# Mutating a minibinder against threonylcarbamoyl-AMP synthase

The target is a bacterial threonylcarbamoyl-AMP synthase: MSGQLTQAARIIQKGGVVAYATEYCFGLGCDPMNRAAVLRILRLKRRPVQKGLLLIAANVEQLAPYVDDIPPAVLATWPGPYTWLLQPRDGVPGWITGEHARIALRVTAHAQAAALCKTVGMAIVSTSANRAGAEPTRSFRDTVRRFQGEVDYILPGRVGDAPAPTPIRDAITGELVRPG

The starting binder has 75 residues: GPTEEEVRKVFKDFYAFLERQNIELGPGEIEFYAFLDDDGDVEVFTFSFEDANGDTLFVYFDVEEDRFYLHIHKN

Modelled complex:
């Protein structure tokens, strides 16, 4: 386990914000249960809390605080580049779900992102590393340049092979909310 | 990967950068990492360390731009 993974994990555990590589682009991440950290990401992105957040995990067990039942069809896609909208467990904070009746979850197949979740010991926030409608960064070098002074750490890494952001599908209605 | 000459030079430049920023090293070690492009050439050198105040600092050197970036995580 690299020293960089350990540093990123410690920062997340202490309520910091980390940029890290995912399937398509770099993402911004933090402890989803830390309200201050989540709000810091939302302010950085100028994203309204009402839109809710995506969480990624290394495995289904890390999703237990957020969802009770995961349909077999959803489980069959994970680990993988699929984000599903699921019914949140009672008590999931509003800063995660926003104004929606759903929570967006993915068990990532991106090796470093999964290793980060495993090292932190929890699912983490995943939102694209961009501001206000700009294209997200897709290299470590660009992320360093754009997010200097805005995040606590930028984990060196490479994005995966995904040609676009992951598709998002509602597990209850079947609706494709975001094409891949 | 970086040559011994490249590593010696970037450490010389790094210590000069710390001096210009009035950053005092703490007692711990500096974690050093060279992030490579697909051709094996260094894109970014990274330095992680604690300063004299106990804060964790991350310093990035962009090889192409010849420029240091500093991030501080307050402990």
């Amino acid at each position: 386990m690299s020293g960089q993974l350990t540093q990123a994990a410690r920062i997340i555990q202490k309520g910091g914000v980390v940029a890290y590589a995912t399937e398509y682009c770099f993402g911004l991440g933090c402890d989803p249960m830390n309200r201050a950290a989540v709000l810091r990401i939302l302010r950085l992105k100028r994203r309204p809390v009402q839109k809710g957040l995506l969480l990624i995990a290394a495995n289904v067990e890390q999703l237990a605080p957020y969802v009770d039942d995961i349909p077999p069809a959803v489980l069959a896609t994970w680990p993988g580049p699929y984000t599903w909208l699921l019914q949140p467990r009672d008590g999931v904070p509003g800063w995660i779900t926003g104004e929606h009746a759903r929570i967006a979850l993915r068990v990532t197949a991106h090796a470093q992102a999964a290793a980060l979740c495993k090292t932190v010991g929890m699912a983490i926030v995943s939102t694209s590393a961009n501001r206000a409608g700009a294209e997200p960064t897709r290299s470590f070098r660009d992320t360093v340049r754009r997010f200097q002074g805005e995040v606590d750490y930028i984990l060196p890494g490479r994005v995966g092979d995904a040609p676009a952001p992951t598709p998002i599908r509602d597990a209850i209605t079947g609706e494709l909310v975001r094409p891949g | 990967g970086p040559t011994e000459e490249e590593v010696r030079k970037v450490f010389k430049d790094f210590y000069a950068f710390l001096e210009r920023q009035n950053i005092e090293l703490g007692p711990g070690e500096i974690e050093f990492y060279a992030f490579l492009d697909d051709d094996g050439d260094v894109e970014v050198f990274t330095f992680s360390f604690e300063d004299a105040n106990g804060d964790t600092l991350f310093v990035y050197f962009d090889v192409e731009e010849d420029r240091f970036y500093l991030h501080i995580h307050k402990n």

The site on the target joins an N-terminal helix (Gln4, Gln7, Ile11), a later helix (Phe140, Arg141, Val144, Arg145) and the loop from Gln148 to Arg158. The binder covers it with a four-stranded sheet, using Tyr33, Phe35, Phe58, Tyr60 and Tyr69 for packing and Asp62, Glu64 and Glu65 for salt bridges.

All structures and outcomes here are computed, and none is measured in an experiment. Each design is made from the best one so far, called the baseline, and compared with it.

## V44F + H73F

This pair is predicted to boost binding. On binder strand 2, Phe44 keeps valine's contacts with target Phe140 and Arg141 and adds Val144. On strand 4, Phe73 gives up histidine's hydrogen bond to target Asp152 but reaches Lys14 as well as Ile11. Broader nonpolar packing probably explains the gain, though neither mutation can be credited alone. Both enter the baseline.

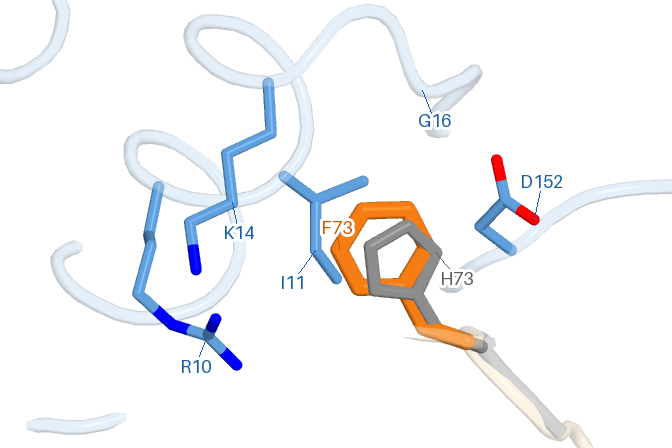
H73F, with the old side chain gray, the new one orange, and target residues including Ile11, Lys14 and Asp152 blue. These views use one predicted model apiece and draw its polar contacts as dashes; the discussion ignores those that don't recur across predictions.

## N53D + Y69A

Computed binding goes down sharply. Binder residue 53 lies in a loop without lasting target contact. Tyr69, on strand 4, covers target Val144, Arg145 and Gln148, whereas alanine reaches only Gln148. Nothing appears to make up for the lost packing in this design, and the baseline stays.

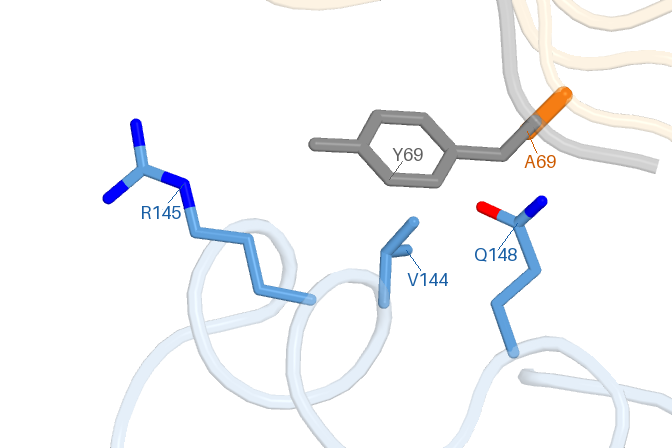
Y69A beside target Val144, Arg145 and Gln148.

## Y33L + F73N

This design scores far below the baseline. It removes the binder rings resting on target Gln4 and on Ile11, Lys14 and Asp152. The binder can no longer be placed reliably, so lost packing is only a plausible cause.

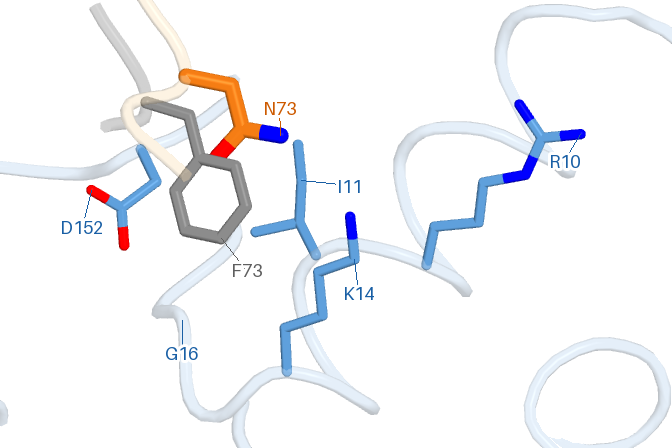
F73N with target Ile11, Lys14 and Asp152.

## E31I + L36K + F44Y + F73Q

The predicted effect is strongly negative. Both recently added binder phenylalanines become more polar, which may suit their nonpolar contacts poorly. Binder Leu36 bonds to target Arg158 through its backbone, as lysine could in principle, and Glu31 only grazes the target. With no dependable bound arrangement, the causes cannot be separated.

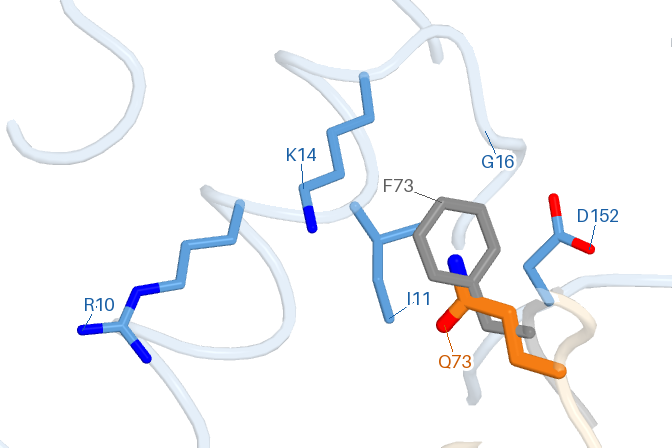
F73Q near target Ile11, Lys14 and Asp152.

## E31Y + Y33F

These mutations are expected to hurt. On binder strand 1, Tyr31 finds no steady partner, while Phe33 keeps target Gln4 and adds Met1 and Pro156. A hydrogen bond from binder Thr46 to target Gln4 gives way to one from binder Ser48 to target Gln7. The contacts do not explain the decline.

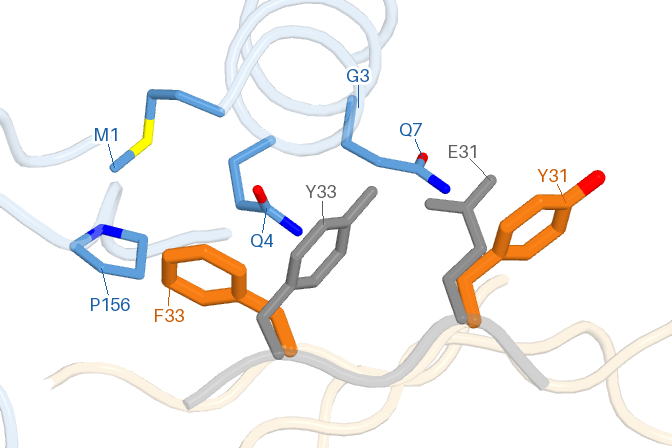
Y33F and E31Y among target Met1, Gln4, Gln7 and Pro156.

## R20S + H71N

Computed binding goes up. On binder strand 4, His71 bonds to the backbone of target Val151; Asn71 bonds to that of Gly149 instead and lies against Gln148 and Asp152. Binder Glu31 and Tyr33 also gain contacts. A compact amide may fit this loop better, although R20S, in a helix without steady target contact, could act indirectly. Both mutations are carried forward.

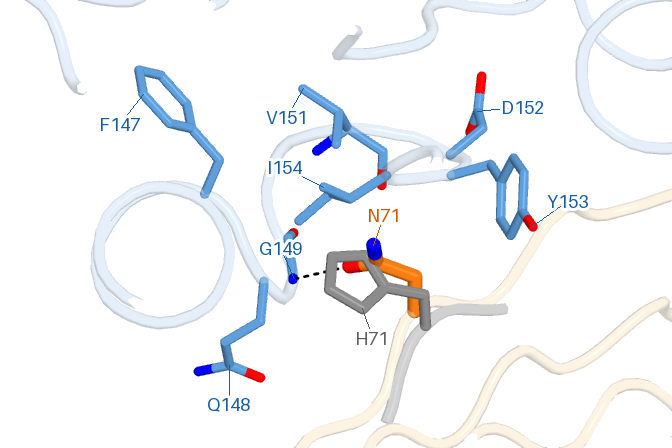
H71N alongside target Gln148, Gly149, Val151 and Asp152.

## E65W + F73R

This pair is predicted to diminish binding greatly. Binder loop residue 65 trades its salt bridge with target Arg145 for packing against Arg141. Binder Arg73 retains target Asp152 but loses Ile11 and Lys14. The nearby aspartate makes arginine look attractive, yet the neighboring hydrocarbon and positive charge probably suit it poorly.

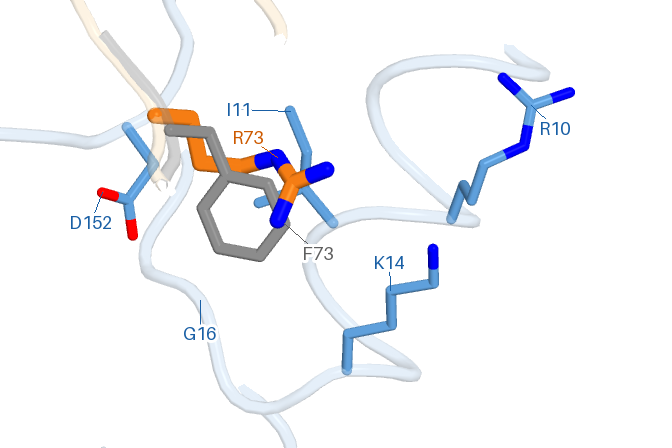
F73R with target Arg10, Ile11, Lys14 and Asp152.

## E43N + Y69M + L70F + F73L

The design falls far below the baseline in predicted binding. Binder Glu43, on strand 2, forms salt bridges with target Arg141 and Arg158, which neutral asparagine cannot replace. On strand 4, Met69 loses target Arg145, Leu73 loses target Lys14, and Phe70 hardly engages. Lost charge pairing and thinner packing may add up, despite a new salt bridge from binder Asp38 to target Arg158.

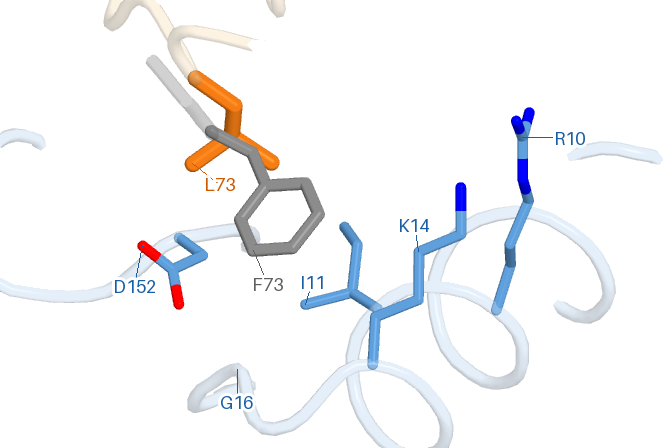
F73L next to target Ile11, Lys14 and Asp152.

## Y60I + E65D

These mutations are expected to hurt badly. Binder Tyr60, on strand 3, lies against target Phe140, Val144 and Ile154 and hydrogen-bonds to the Ile154 backbone. Isoleucine keeps only Val144, and neighboring binder Phe58 loses packing too. Since binder Asp65 preserves the salt bridge to target Arg145, removing the tyrosine is the likelier cause.

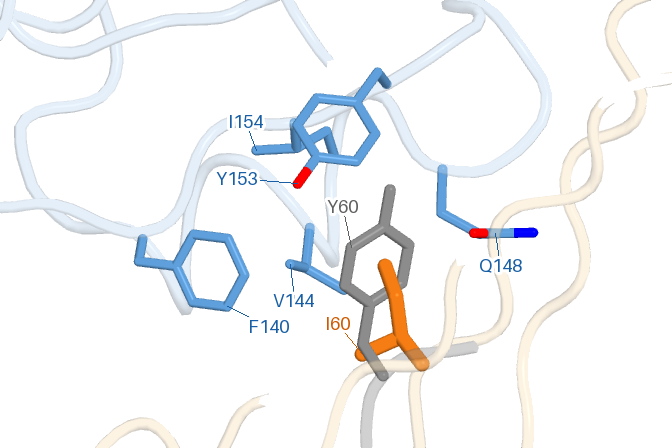
Y60I amid target Phe140, Val144 and Ile154.

## N71S + F73Q

The predicted effect is negative. Binder Ser71 loses the hydrogen bond to target Gly149 and only brushes the loop, perhaps because it is too short. Binder Gln73 still meets target Ile11 and Asp152, but it misses Lys14 and offers less nonpolar surface than a ring.

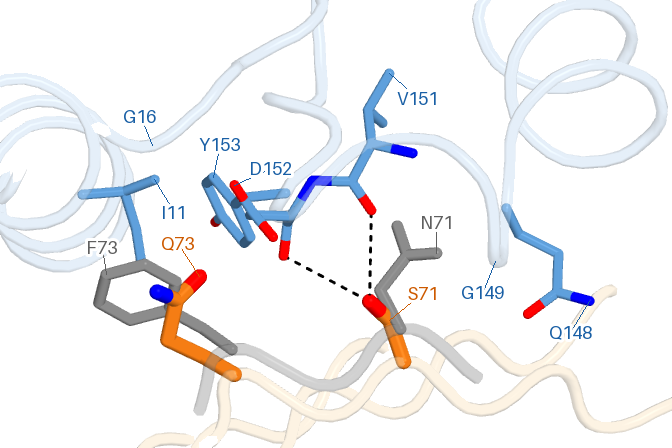
N71S and F73Q with target Ile11, Gln148, Gly149 and Asp152.

## Y69F + F73W

This design scores below the baseline. Binder Phe69 keeps tyrosine's partners, and Trp73 adds target Arg10. Elsewhere, binder Tyr60 loses packing against target Ile154, as does binder Asn71 against target Asp152. The bulkier ring may shift the sheet, gaining a local contact at its neighbors' expense.

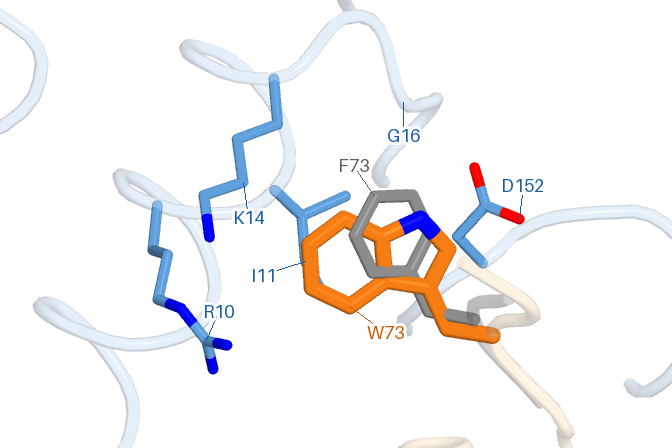
F73W beside target Arg10, Ile11, Lys14 and Asp152.

## E31R + F35V

Computed binding goes down. On binder strand 1, Arg31 gives up glutamate's contact with target Gly3 and its hydrogen bond to Gln4. Binder Val35 holds target Phe140 and Pro156 but falls short of Gly157 and Arg158. Either loss could loosen this strand's hold.

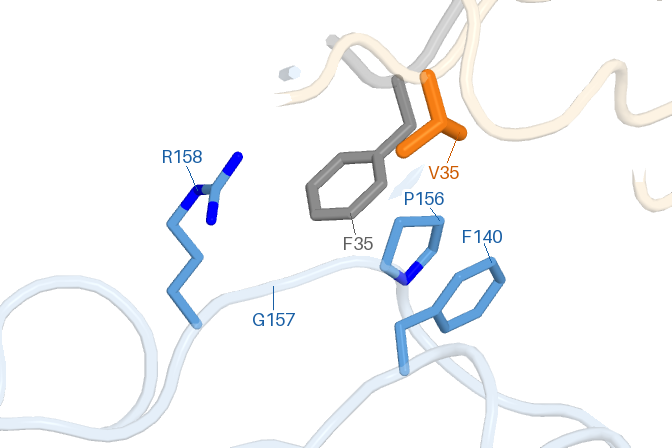
F35V with target Phe140, Pro156, Gly157 and Arg158.

## E64R + F73Y

This pair is predicted to diminish binding. Reversing the charge of binder loop residue 64 turns a salt bridge with target Arg141 into a likely repulsion. Binder Tyr73 also loses target Lys14, so the charge reversal may be only part of the cost.

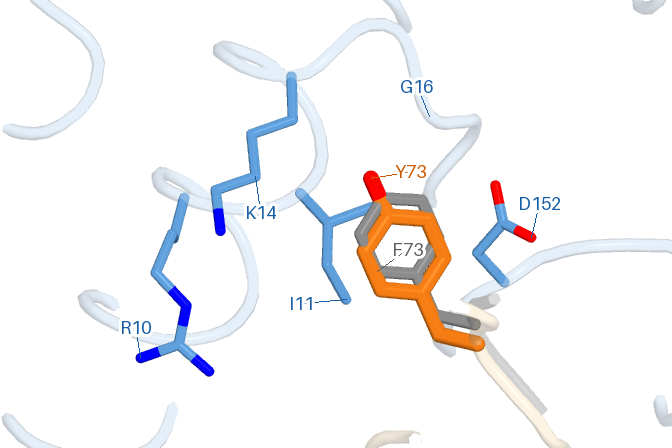
F73Y near target Ile11, Lys14 and Asp152.

## Y33Q + Y69Q

The predicted effect is large and negative. In the baseline, binder Tyr33 covers target Met1, Gln4 and Pro156, while binder Tyr69 covers target Val144, Arg145 and Gln148. Replacing both rings with flexible polar chains may weaken two patches at once, but the new placement is too uncertain to interpret.

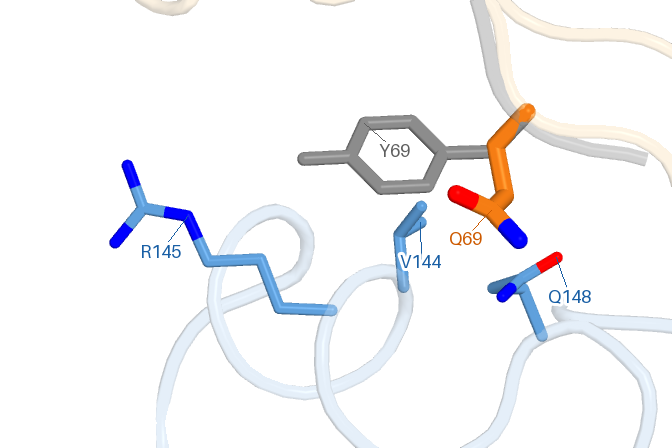
Y69Q laid onto the earlier design's pose, with target Val144, Arg145 and Gln148.

## E31G + Y33R + F35V + F58W

Computed binding drops steeply. Binder strand 1 loses two interface rings and gains a glycine, which generally destabilizes sheets. On strand 3, tryptophan may crowd the spot where Phe58 meets target Gln7, Ile11 and Tyr153. No trustworthy complex emerges to distinguish these possibilities.

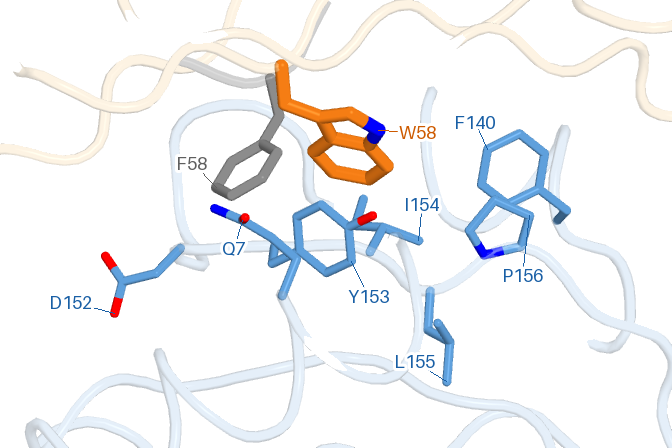
F58W among target Gln7, Tyr153 and Ile154.

## F32L + N53D + T56S + Y69A

This combination is expected to help, and it becomes the baseline. Binder residues 32 and 53 have no steady target contact, Ser56 preserves a hydrogen bond to target Arg10, and Ala69 again reaches only target Gln148. This time, however, the backbone of binder Leu70 gains a hydrogen bond to Gln148, and binder Asn71 adds packing against target Val151.

N53D + Y69A scored far below an earlier baseline. Here it is accompanied by F32L and T56S, with R20S and H71N already present. In this setting, a small residue 69 may let strand 4 settle against the target loop, though which companion matters is unresolved.

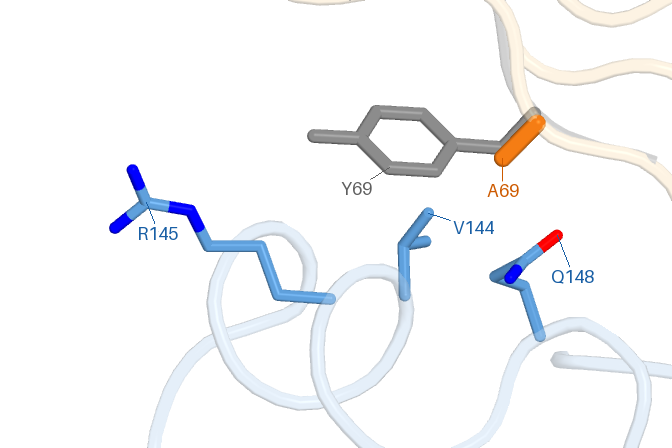
Y69A with target Val144, Arg145 and Gln148.

## F44N + Y60F

The design scores far below the baseline. Binder Asn44 removes the ring lying on target Phe140, Arg141 and Val144, and binder Phe60 lacks the hydroxyl needed to bond to the backbone of target Ile154. Either loss could matter, and the prediction settles on no reliable placement.

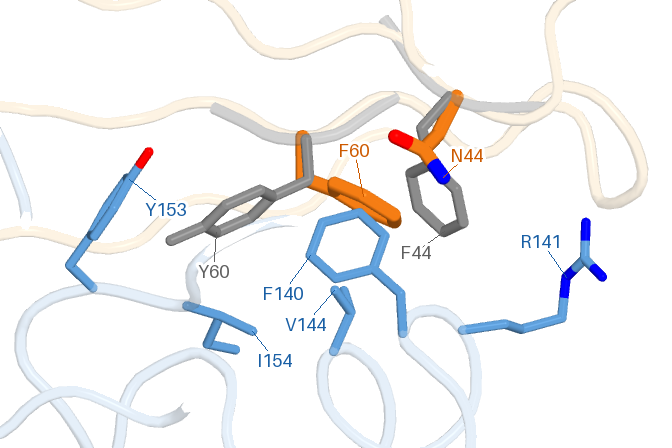
Y60F and F44N laid onto the earlier design's pose, with target Phe140, Arg141, Val144 and Ile154.

## E64Q + E65D

Computed binding is essentially unchanged, and the baseline stays. Binder Asp65 keeps the salt bridge to target Arg145, while binder Gln64 exchanges its bridge to target Arg141 for packing. Other binder acids near Arg141 may cushion that loss.

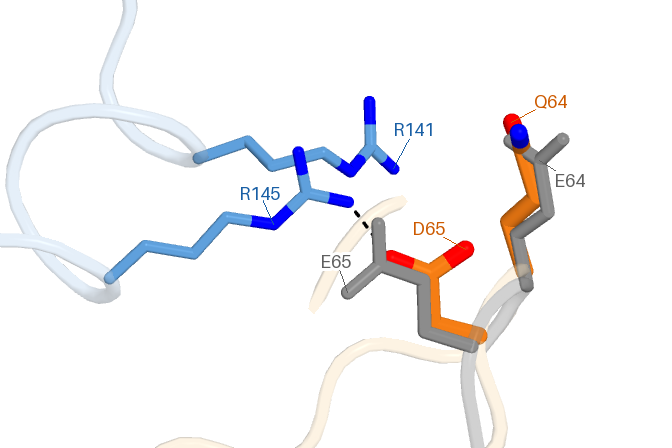
E65D and E64Q beside target Arg141 and Arg145.

## The resulting binder

The best design carries R20S + F32L + V44F + N53D + T56S + Y69A + H71N + H73F. It scores far above the start, and its interface is predicted with confidence.

Its sequence is: GPTEEEVRKVFKDFYAFLESQNIELGPGEIELYAFLDDDGDVEFFTFSFEDADGDSLFVYFDVEEDRFALNIFKN

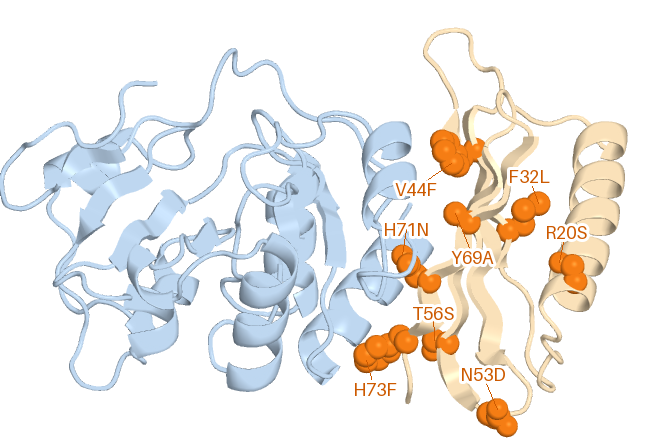
The whole final complex, with the target pale blue, the binder pale orange and side chains that differ from the start as orange spheres.

## What this target wants

The predictions favor a sheet with aromatic side chains over the target's nonpolar patches. Binder Phe35, Phe44 and Tyr60 gather around target Phe140, with Tyr60 also bonding to the target backbone at Ile154. Binder Tyr33, Phe58 and Phe73 cover the target's N-terminal helix. Every design that replaces Phe73 scores lower, although each includes other mutations, so this preference, like the others, is an inference.

Along the target loop from Gln148 to Asp152, the predictions favor hydrogen bonds from binder Asn71 and the Leu70 backbone. Binder position 69 depends on context: alanine is accommodated in the design where strand 4 gains other contacts.

Opposite target Arg141, Arg145 and Arg158, they favor acids at binder positions 43, 62, 64 and 65, with room for a neutral amide at 64 and a shorter acid at 65. The changes to avoid are reversing or broadly removing those charges, shrinking the rings at binder positions 33, 35, 44, 60 and 73, and placing polar or bulkier side chains at 73.